# Substitutions in a minibinder against a MaoC family dehydratase

The binder covered a patch of a MaoC family dehydratase from Parahaliea made up of an exposed β-strand, part of a neighbouring strand, and nearby loops and helical turns. This surface mixed accessible backbone with small, aromatic and charged side chains.

Target sequence: MPGDDIYQQLRGYYLDEIAPGMTAGYDKRIEDADVQAFAGLSGDVNPLHLNPAFARATRFGRPVVHGMVTTSLWSTIVGTRLPGPGCAYMSQELKFLKPVFVGDTVVASMTVTELETERQIVHMEALAHVGETLVACGHARVWVPVRGA

Starting binder, a helical design of 79 residues: GPKERLVRIFARIYRKLKRGEPPTEEELDEFEAAARRVLSPRVARYLRRELARGDPQAGLLTLEKRLGRDNPELQRLRR

Computed backbone of the complex, before any changes:
Amino acid sequence: MPGDDIYQQLRGYYLDEIAPGMTAGYDKRIEDADVQAFAGLSGDVNPLHLNPAFARATRFGRPVVHGMVTTSLWSTIVGTRLPGPGCAYMSQELKFLKPVFVGDTVVASMTVTELETERQIVHMEALAHVGETLVACGHARVWVPVRGA
Amino acid sequence: GPKERLVRIFARIYRKLKRGEPPTEEELDEFEAAARRVLSPRVARYLRRELARGDPQAGLLTLEKRLGRDNPELQRLRR
């Protein structure tokens, strides 16, 4: 089947290629355009993220990047790097720990912590840093395919 | 020891990749052999594949998790 050839060319990892400790990352400097694009995509136009005068009156003092922009980088890792194409992002929990501002470089990482082999579920620890500061953390459950059946 | 050897080989490949130079197959073979003495076969193959793709970050992050973030040679690579 032609679709099988394309799948094999683009696929990420099968379950039997994954082990605890495997870690992948994705770095991104957050630009104002990213915040604007996310506001447009999501409808989250909270002035805390978009309006300097409003944000100045808050405890943050300046616009804060949406927490979901920061944590969206975990989707990049799961979908394109580890496990990569062919998996399904089933669930996650997350915590927003520190603010992120435009101009910050977010270093996102995901580490395999556990495999539920019979259910084809890979557990991953999710972290996001700006410099040495942990700004977000979480846990994901990802369904991962097995070699042809 | 085996951990120090693995980190030295990784650092050599890492620096090549940061210069835009792909690793050779011989360098990847040497890396995977060294990695198998310290890490599981699956992790060793993962790191080899990611280095071959030109992604040194996966290796750095994985080795930091397994060997410690305070490993001096790994810290030097961040600079």
């Amino acid at each position: 089947m032609p679709g099988d050839d394309i799948y094999q060319q683009l696929r990420g990892y099968y379950l039997d290629e994954i082990a605890p400790g495997m870690t992948a990352g994705y770095d991104k400097r957050i630009e104002d355009a990213d915040v604007q694009a996310f506001a447009g995509l999501s409808g989250d136009v909270n002035p805390l993220h978009l309006n300097p005068a409003f944000a100045r009156a808050t405890r943050f003092g300046r616009p804060v990047v949406h927490g979901m922009v920061t944590t969206s980088l975990w989707s990049t890792i799961v979908g394109t790097r580890l496990p990569g194409p062919g998996c399904a992002y089933m669930s996650q929990e997350l915590k927003f720990l520190k603010p992120v501002f435009v101009g910050d470089t977010v270093v996102a990482s995901m580490t395999v912590t556990e495999l539920e082999t019979e259910r084809q579920i890979v557990h991953m620890e999710a972290l996001a840093h700006v410099g040495e500061t942990l700004v977000a953390c979480g846990h994901a459950r990802v369904w991962v395919p097995v070699r042809g059946a | 020891g085996p951990k120090e050897r693995l980190v030295r080989i990784f650092a050599r490949i890492y620096r090549k990749l940061k210069r835009g130079e792909p690793p050779t197959e011989e360098e990847l073979d040497e890396f995977e052999a060294a990695a198998r003495r310290v890490l599981s076969p699956r992790v060793a193959r993962y790191l080899r594949r990611e280095l071959a793709r030109g992604d040194p970050q996966a290796g750095l992050l994985t080795l930091e998790k397994r060997l410690g973030r305070d490993n001096p040679e790994l810290q030097r690579l961040r600079r």

Every structure and binding outcome here was computed, and none was measured.

At the start, binder helix 3 lay against target Tyr13 and the stretch from Asp16 to Thr23, while helix 4 followed the target strand toward Asp27. Each variant was built from and compared with the best binder so far, called the reference.

## R49Q, R53S, Q57Y, L61Q

This set was worth a look because it greatly impaired predicted binding. In the reference, binder Arg49 rested on target Tyr13 and binder Arg53 grazed target Arg11. Binder Gln57 hydrogen-bonded to target Asp27, and binder Leu61 covered target Thr23. The variant could not be placed reliably. Losing the nonpolar cover of Leu61 may have contributed, but no substitution was isolated.

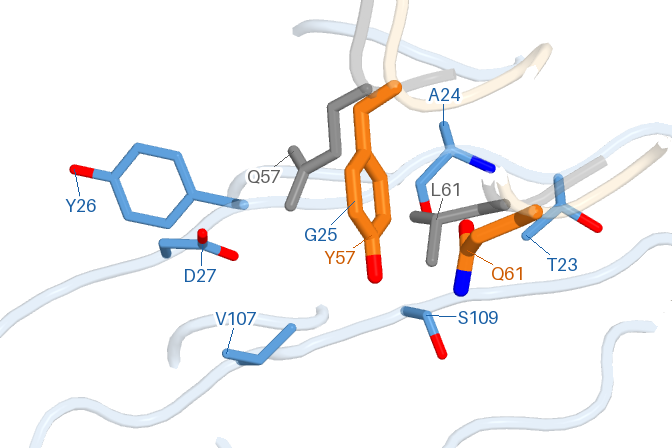
Q57Y and L61Q overlaid on the reference pose near target Thr23, Gly25 and Asp27, with old side chains gray, new ones orange and target residues blue. These views use one predicted model apiece and draw its polar contacts as dashes; the text follows the consensus of the predictions, so the two can differ.

## R42K, V43I, K65T

This variant was predicted to bind about as well as the reference. Binder Lys42 kept arginine's hydrogen bond to the target Asp16 backbone but lost the one to Ile18. Binder Ile43, like valine, only skimmed the surface. Binder Lys65 had touched target Thr111 and paired with Glu125, whereas the threonine hydrogen-bonded to target Thr23. Binder Leu61 also gained contact with target Ala24. Gains and losses may have cancelled, and the starting design remained the reference.

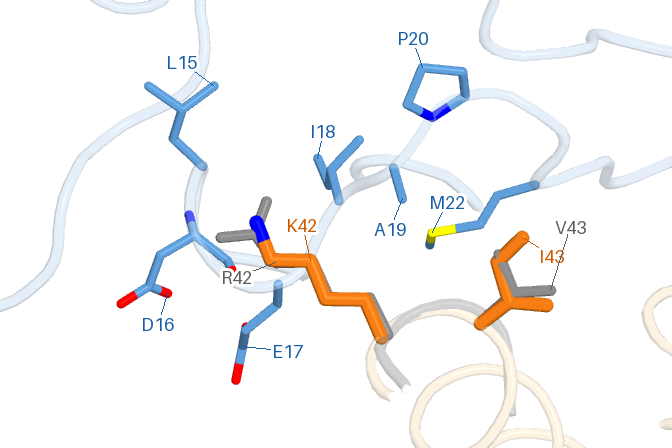
R42K and V43I beside target Asp16, Ile18, Ala19 and Met22.

## R42Y, Y46V, K65H

Against the reference, this set underperformed badly in predicted binding. Binder Tyr46 had nestled among target Tyr13, Met22, Thr23 and Leu82 and hydrogen-bonded to the Thr23 backbone. Valine has neither that reach nor a hydroxyl. The side chains that bonded to the target Asp16 backbone and to Glu125 were replaced too, and without a dependable pose the cause stayed open.

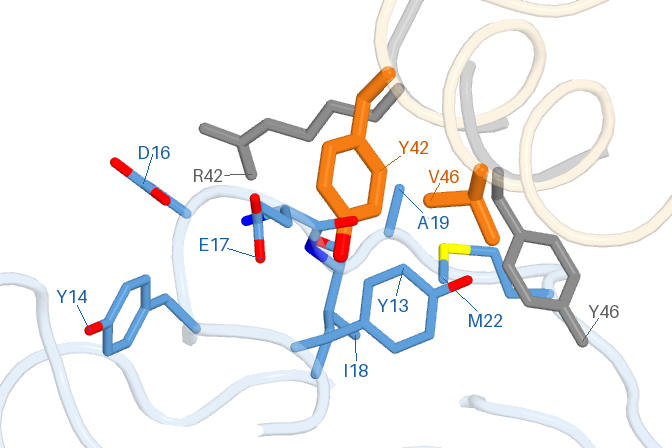
R42Y and Y46V overlaid on the reference pose near target Tyr13, Asp16 and Met22.

## R42K, Q57S, T62Q, R69N

Of the reference and this variant, the better predicted binder was the reference, by far. Binder Thr62 had hydrogen-bonded to the target Thr23 backbone and binder Gln57 to target Asp27, while binder Arg69 only brushed target Glu132. No convincing complex emerged. R42K had been tolerated earlier, so the altered side-chain lengths at 57 and 62 were plausible suspects.

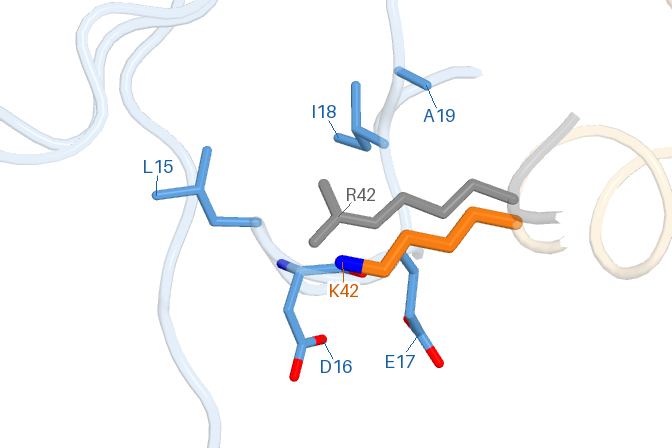
R42K overlaid on the reference pose near target Asp16, Ile18 and Ala19.

## R42K, K65T, R66N

Together, these substitutions made predicted binding stronger. Binder Lys42 again held the target Asp16 backbone. Binder Thr65 gave up lysine's salt bridge to lie against target Gly21 and hydrogen-bond to target Thr23. At binder position 66, arginine's bond to the target Pro20 backbone became an asparagine bond to the target Gly21 backbone.

Shorter polar side chains may have suited the close approach that a glycine allows. The earlier variant with R42K and K65T lacked R66N but also carried V43I, so the asparagine could not take sole credit. All three substitutions were carried forward.

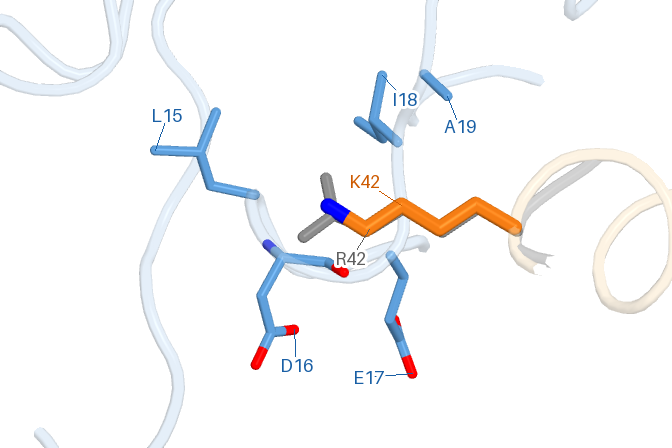
R42K beside target Asp16, Glu17 and Ala19.

## R53Y, Q57Y, L61W, T62V

This combination deserved a look because it severely weakened modelled binding. Binder Arg53 had sat near the like-charged target Arg81, but any relief from removing it did not rescue the variant, whose placement was uncertain. Valine lacks the hydroxyl with which binder Thr62 could bond to the target Thr23 backbone, and large rings at 57 and 61 may have crowded the strand.

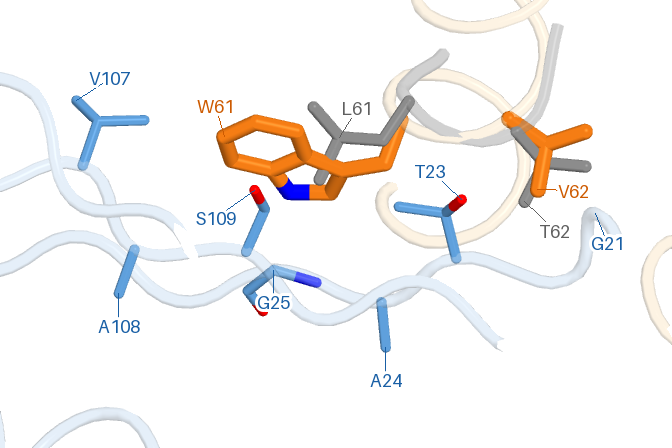
L61W and T62V near target Thr23, Ala24, Val107 and Ser109.

## Q57M

The Q57M variant was expected to bind more avidly than the reference. Binder Gln57 had touched target Gly25 and hydrogen-bonded to target Asp27. Methionine lost that bond but lay along target Gly25, Tyr26 and Asp27. A glycine leaves a strand's face open, and covering it with a flexible nonpolar chain was probably worth more than a hydrogen bond competing with water. Q57M joined the reference.

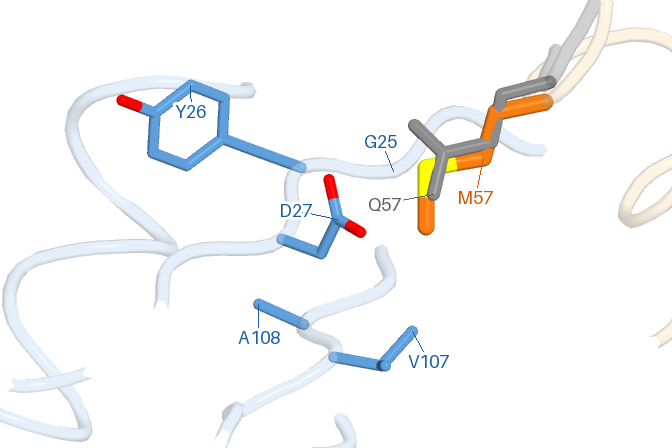
Q57M beside target Gly25, Tyr26 and Asp27.

## Y46L, R49L, T62Y, T65Q

In computed standing, this set fell far below the reference. There, binder Tyr46, Thr62 and Thr65 had all hydrogen-bonded to target Thr23, and binder Arg49 had formed a salt bridge with target Glu17. The variant had no trustworthy pose. Disrupting the network around target Thr23 was a likely cause, though the individual effects could not be separated.

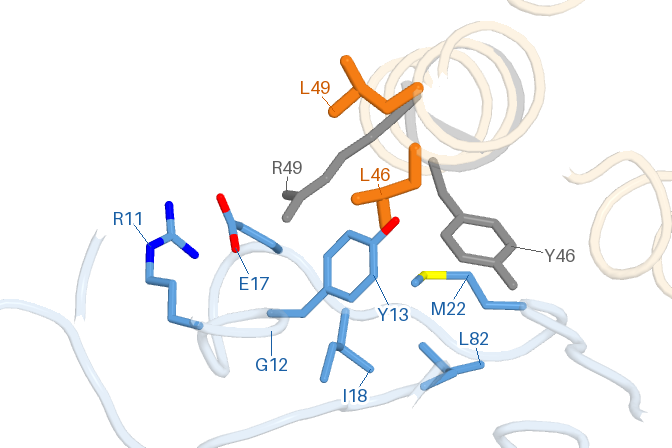
Y46L and R49L overlaid on the reference pose near target Tyr13, Glu17, Met22 and Leu82.

## Y46L, E50I, R53M, T65F

Between this variant and the reference, the prediction strongly favored the reference. Binder Glu50 had hydrogen-bonded to target Tyr13, as binder Tyr46 and Thr65 had to target Thr23. None of the new side chains could supply those bonds, and no clear binding mode was found. Added hydrophobicity apparently did not make up for well-placed polar groups.

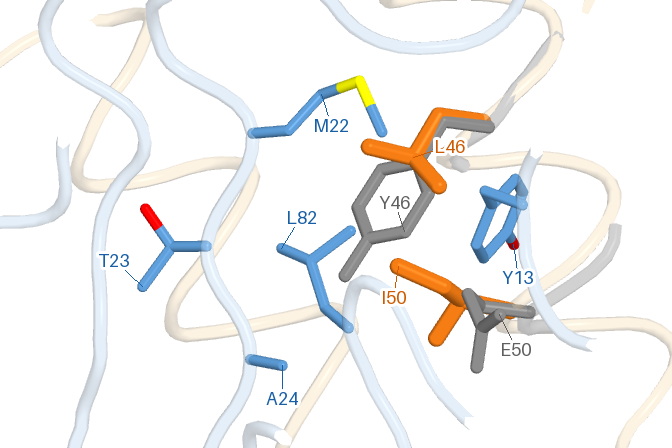
Y46L and E50I overlaid on the reference pose near target Tyr13, Met22 and Thr23.

## K42Y, Y46L, M57H

These substitutions made predicted binding much weaker. They removed the binder lysine that bonded to target Asp16, the tyrosine seated by target Met22, and the methionine lying over target Gly25. The new contacts could not be established. Every variant that replaced binder Tyr46 fared very poorly, which suggested an anchoring role, although it was never changed alone.

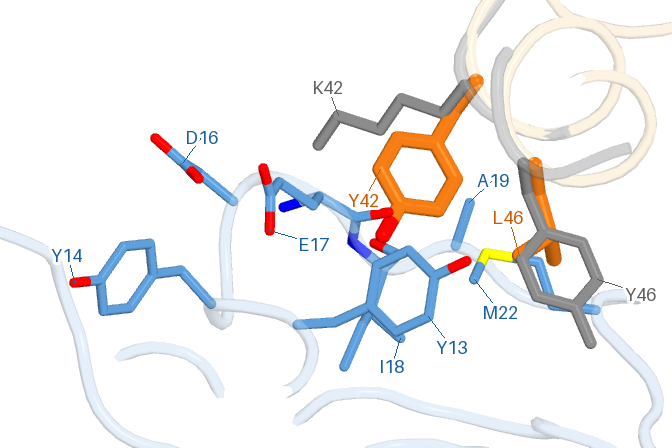
Y46L and K42Y overlaid on the reference pose near target Tyr13, Asp16 and Met22.

## K42Q, L61F, R69M

This set merited a look because it sharply reduced expected binding. Binder Lys42 had bonded to the target Asp16 backbone and binder Leu61 had rested on target Thr23, while binder Arg69 lay at the fringe near target His129 and Glu132. The variant did not settle into a reliable pose. Lost positive charge near an acidic stretch, or a rigid ring fitting poorly against the strand, could have been responsible.

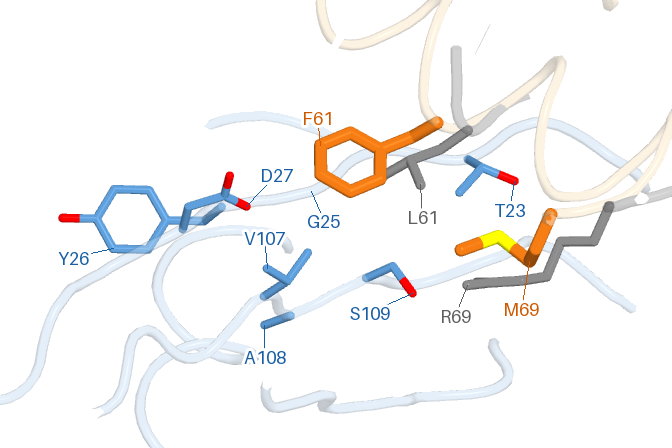
L61F and R69M, shown with target Thr23, Gly25, Val107 and Ser109.

## K42E, R49K, D55N

This variant was predicted to bind less avidly than the reference. Binder Lys49 preserved arginine's contacts, including the salt bridge to target Glu17. Binder Glu42 still touched target Ala19 but lost the backbone bond to target Asp16, and it brought negative charge to an acidic region. Binder Asn55 lost the salt bridge that aspartate had made with target Arg81. The contacts therefore pointed to positions 42 and 55 without distinguishing between them.

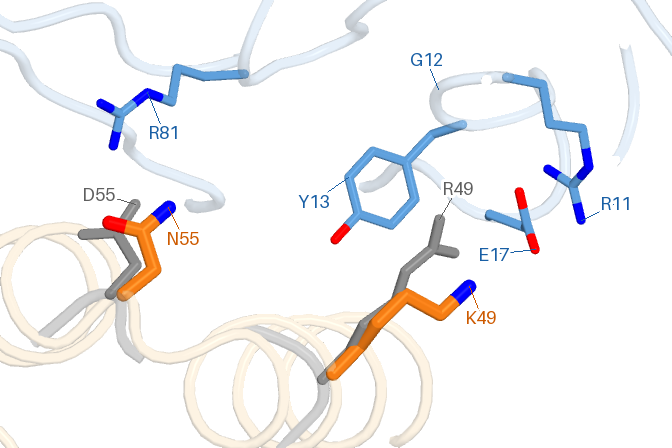
R49K and D55N near target Arg11, Tyr13, Glu17 and Arg81.

## T65S

Set against the reference, T65S underperformed in modelled binding. Binder Thr65 had pressed against target Gly21 and hydrogen-bonded to target Thr23, whereas serine made only glancing contact with them and with target Thr111. Since serine keeps the hydroxyl, threonine's methyl group probably both filled space and held that hydroxyl in position.

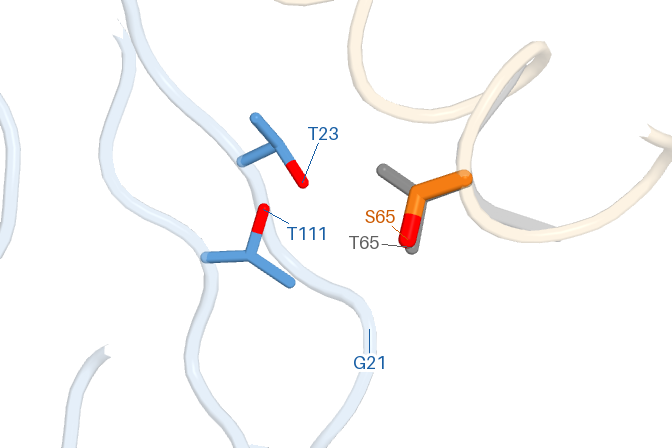
T65S beside target Gly21, Thr23 and Thr111.

## E25D, P56M, R69K, R76E

Of the reference and this variant, the better predicted binder was the variant. Binder Arg69 had lightly touched target His129 and Glu132, but the lysine made no lasting contact. Nor did binder positions 25, 56 and 76, before or after. The contacts did not explain the gain, though an effect on the binder's own fold or charge was possible. All four substitutions were carried forward.

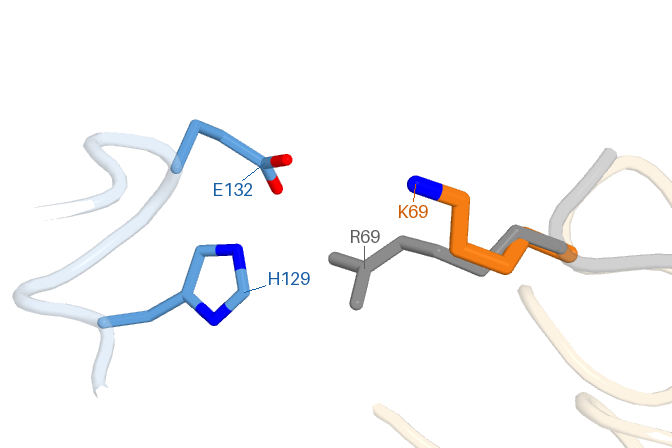
R69K near target His129 and Glu132.

## L61N

L61N made computed binding far weaker. Asparagine still touched target Thr23, as leucine had, but its neighbours suffered. Binder Tyr46 lost its packing against target Thr23, and binder Met57 lost contact with target Gly25 and Tyr26. The leucine thus appeared to support a nonpolar patch spanning both binder helices, which a smaller, polar amide could not maintain.

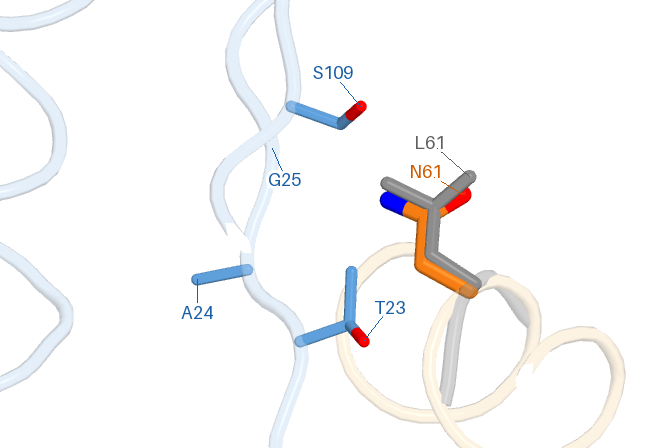
L61N beside target Thr23, Ala24, Gly25 and Ser109.

## M57E, T65K, E76R, R79Q

This set was worth examining because it heavily impaired predicted binding. Binder Glu57 kept none of methionine's hold on the strand, perhaps because target Asp27 repelled it. Binder Lys65 regained its contact with target Thr111 and salt bridge to Glu125, at the cost of threonine's contacts with target Gly21 and Thr23. Binder positions 76 and 79 stayed off the interface, making 57 and 65 the likelier causes.

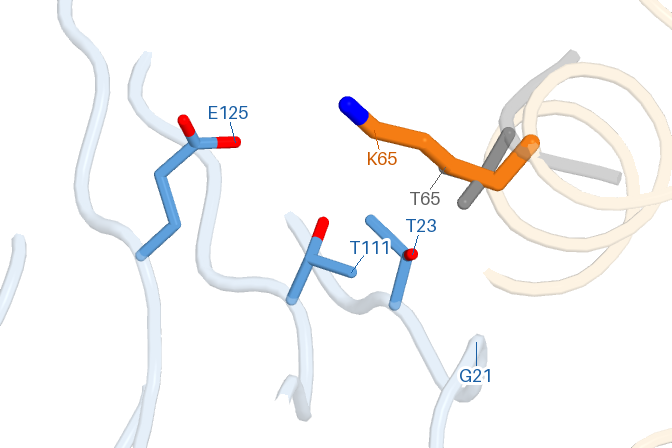
T65K near target Gly21, Thr23, Thr111 and Glu125.

## The resulting design

The best design was the E25D, P56M, R69K, R76E variant, which also inherited R42K, Q57M, K65T and R66N. It was predicted to bind far better than the start, with a confidently modelled interface.

Final sequence: GPKERLVRIFARIYRKLKRGEPPTDEELDEFEAAARRVLSPKVARYLRRELARGDMMAGLLTLETNLGKDNPELQELRR

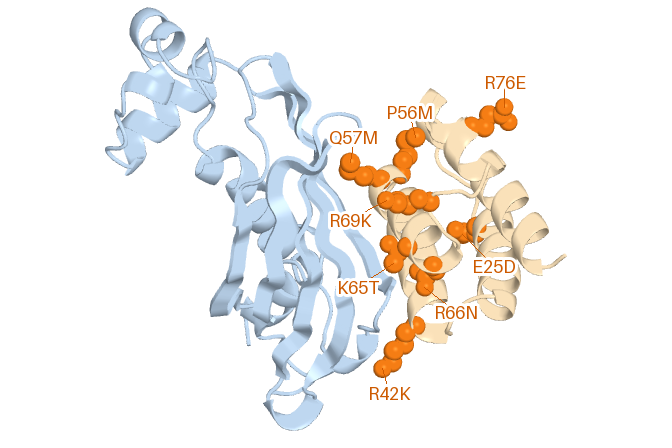
The whole final complex, with the target pale blue, the binder pale orange and side chains that differ from the start as orange spheres.

## What the predictions favored

Along the target strand, the predictions favored flexible nonpolar side chains beside short hydrogen-bonding ones. Single substitutions gave the firmest evidence: methionine at binder position 57 over target Gly25 to Asp27, leucine at 61 on target Thr23, and threonine at 65 against target Gly21 and Thr23.

Support for the other positions came from grouped substitutions. Binder Tyr46 supplied a ring against target Tyr13, Met22 and Leu82, and binder Tyr46, Thr62 and Asn66 bonded to exposed target backbone. Around them, the better designs kept a basic residue at 42 for the target Asp16 backbone, another at 49 for target Glu17, glutamate at 50 for target Tyr13, and aspartate at 55 for target Arg81.

The predictions disfavored asparagine at binder position 61 and serine at 65. They also went against combinations that replaced binder Tyr46 or Thr62, put aromatic rings on the contact face of helix 4, or placed negative charge at 42 or 57 near the target's acidic residues.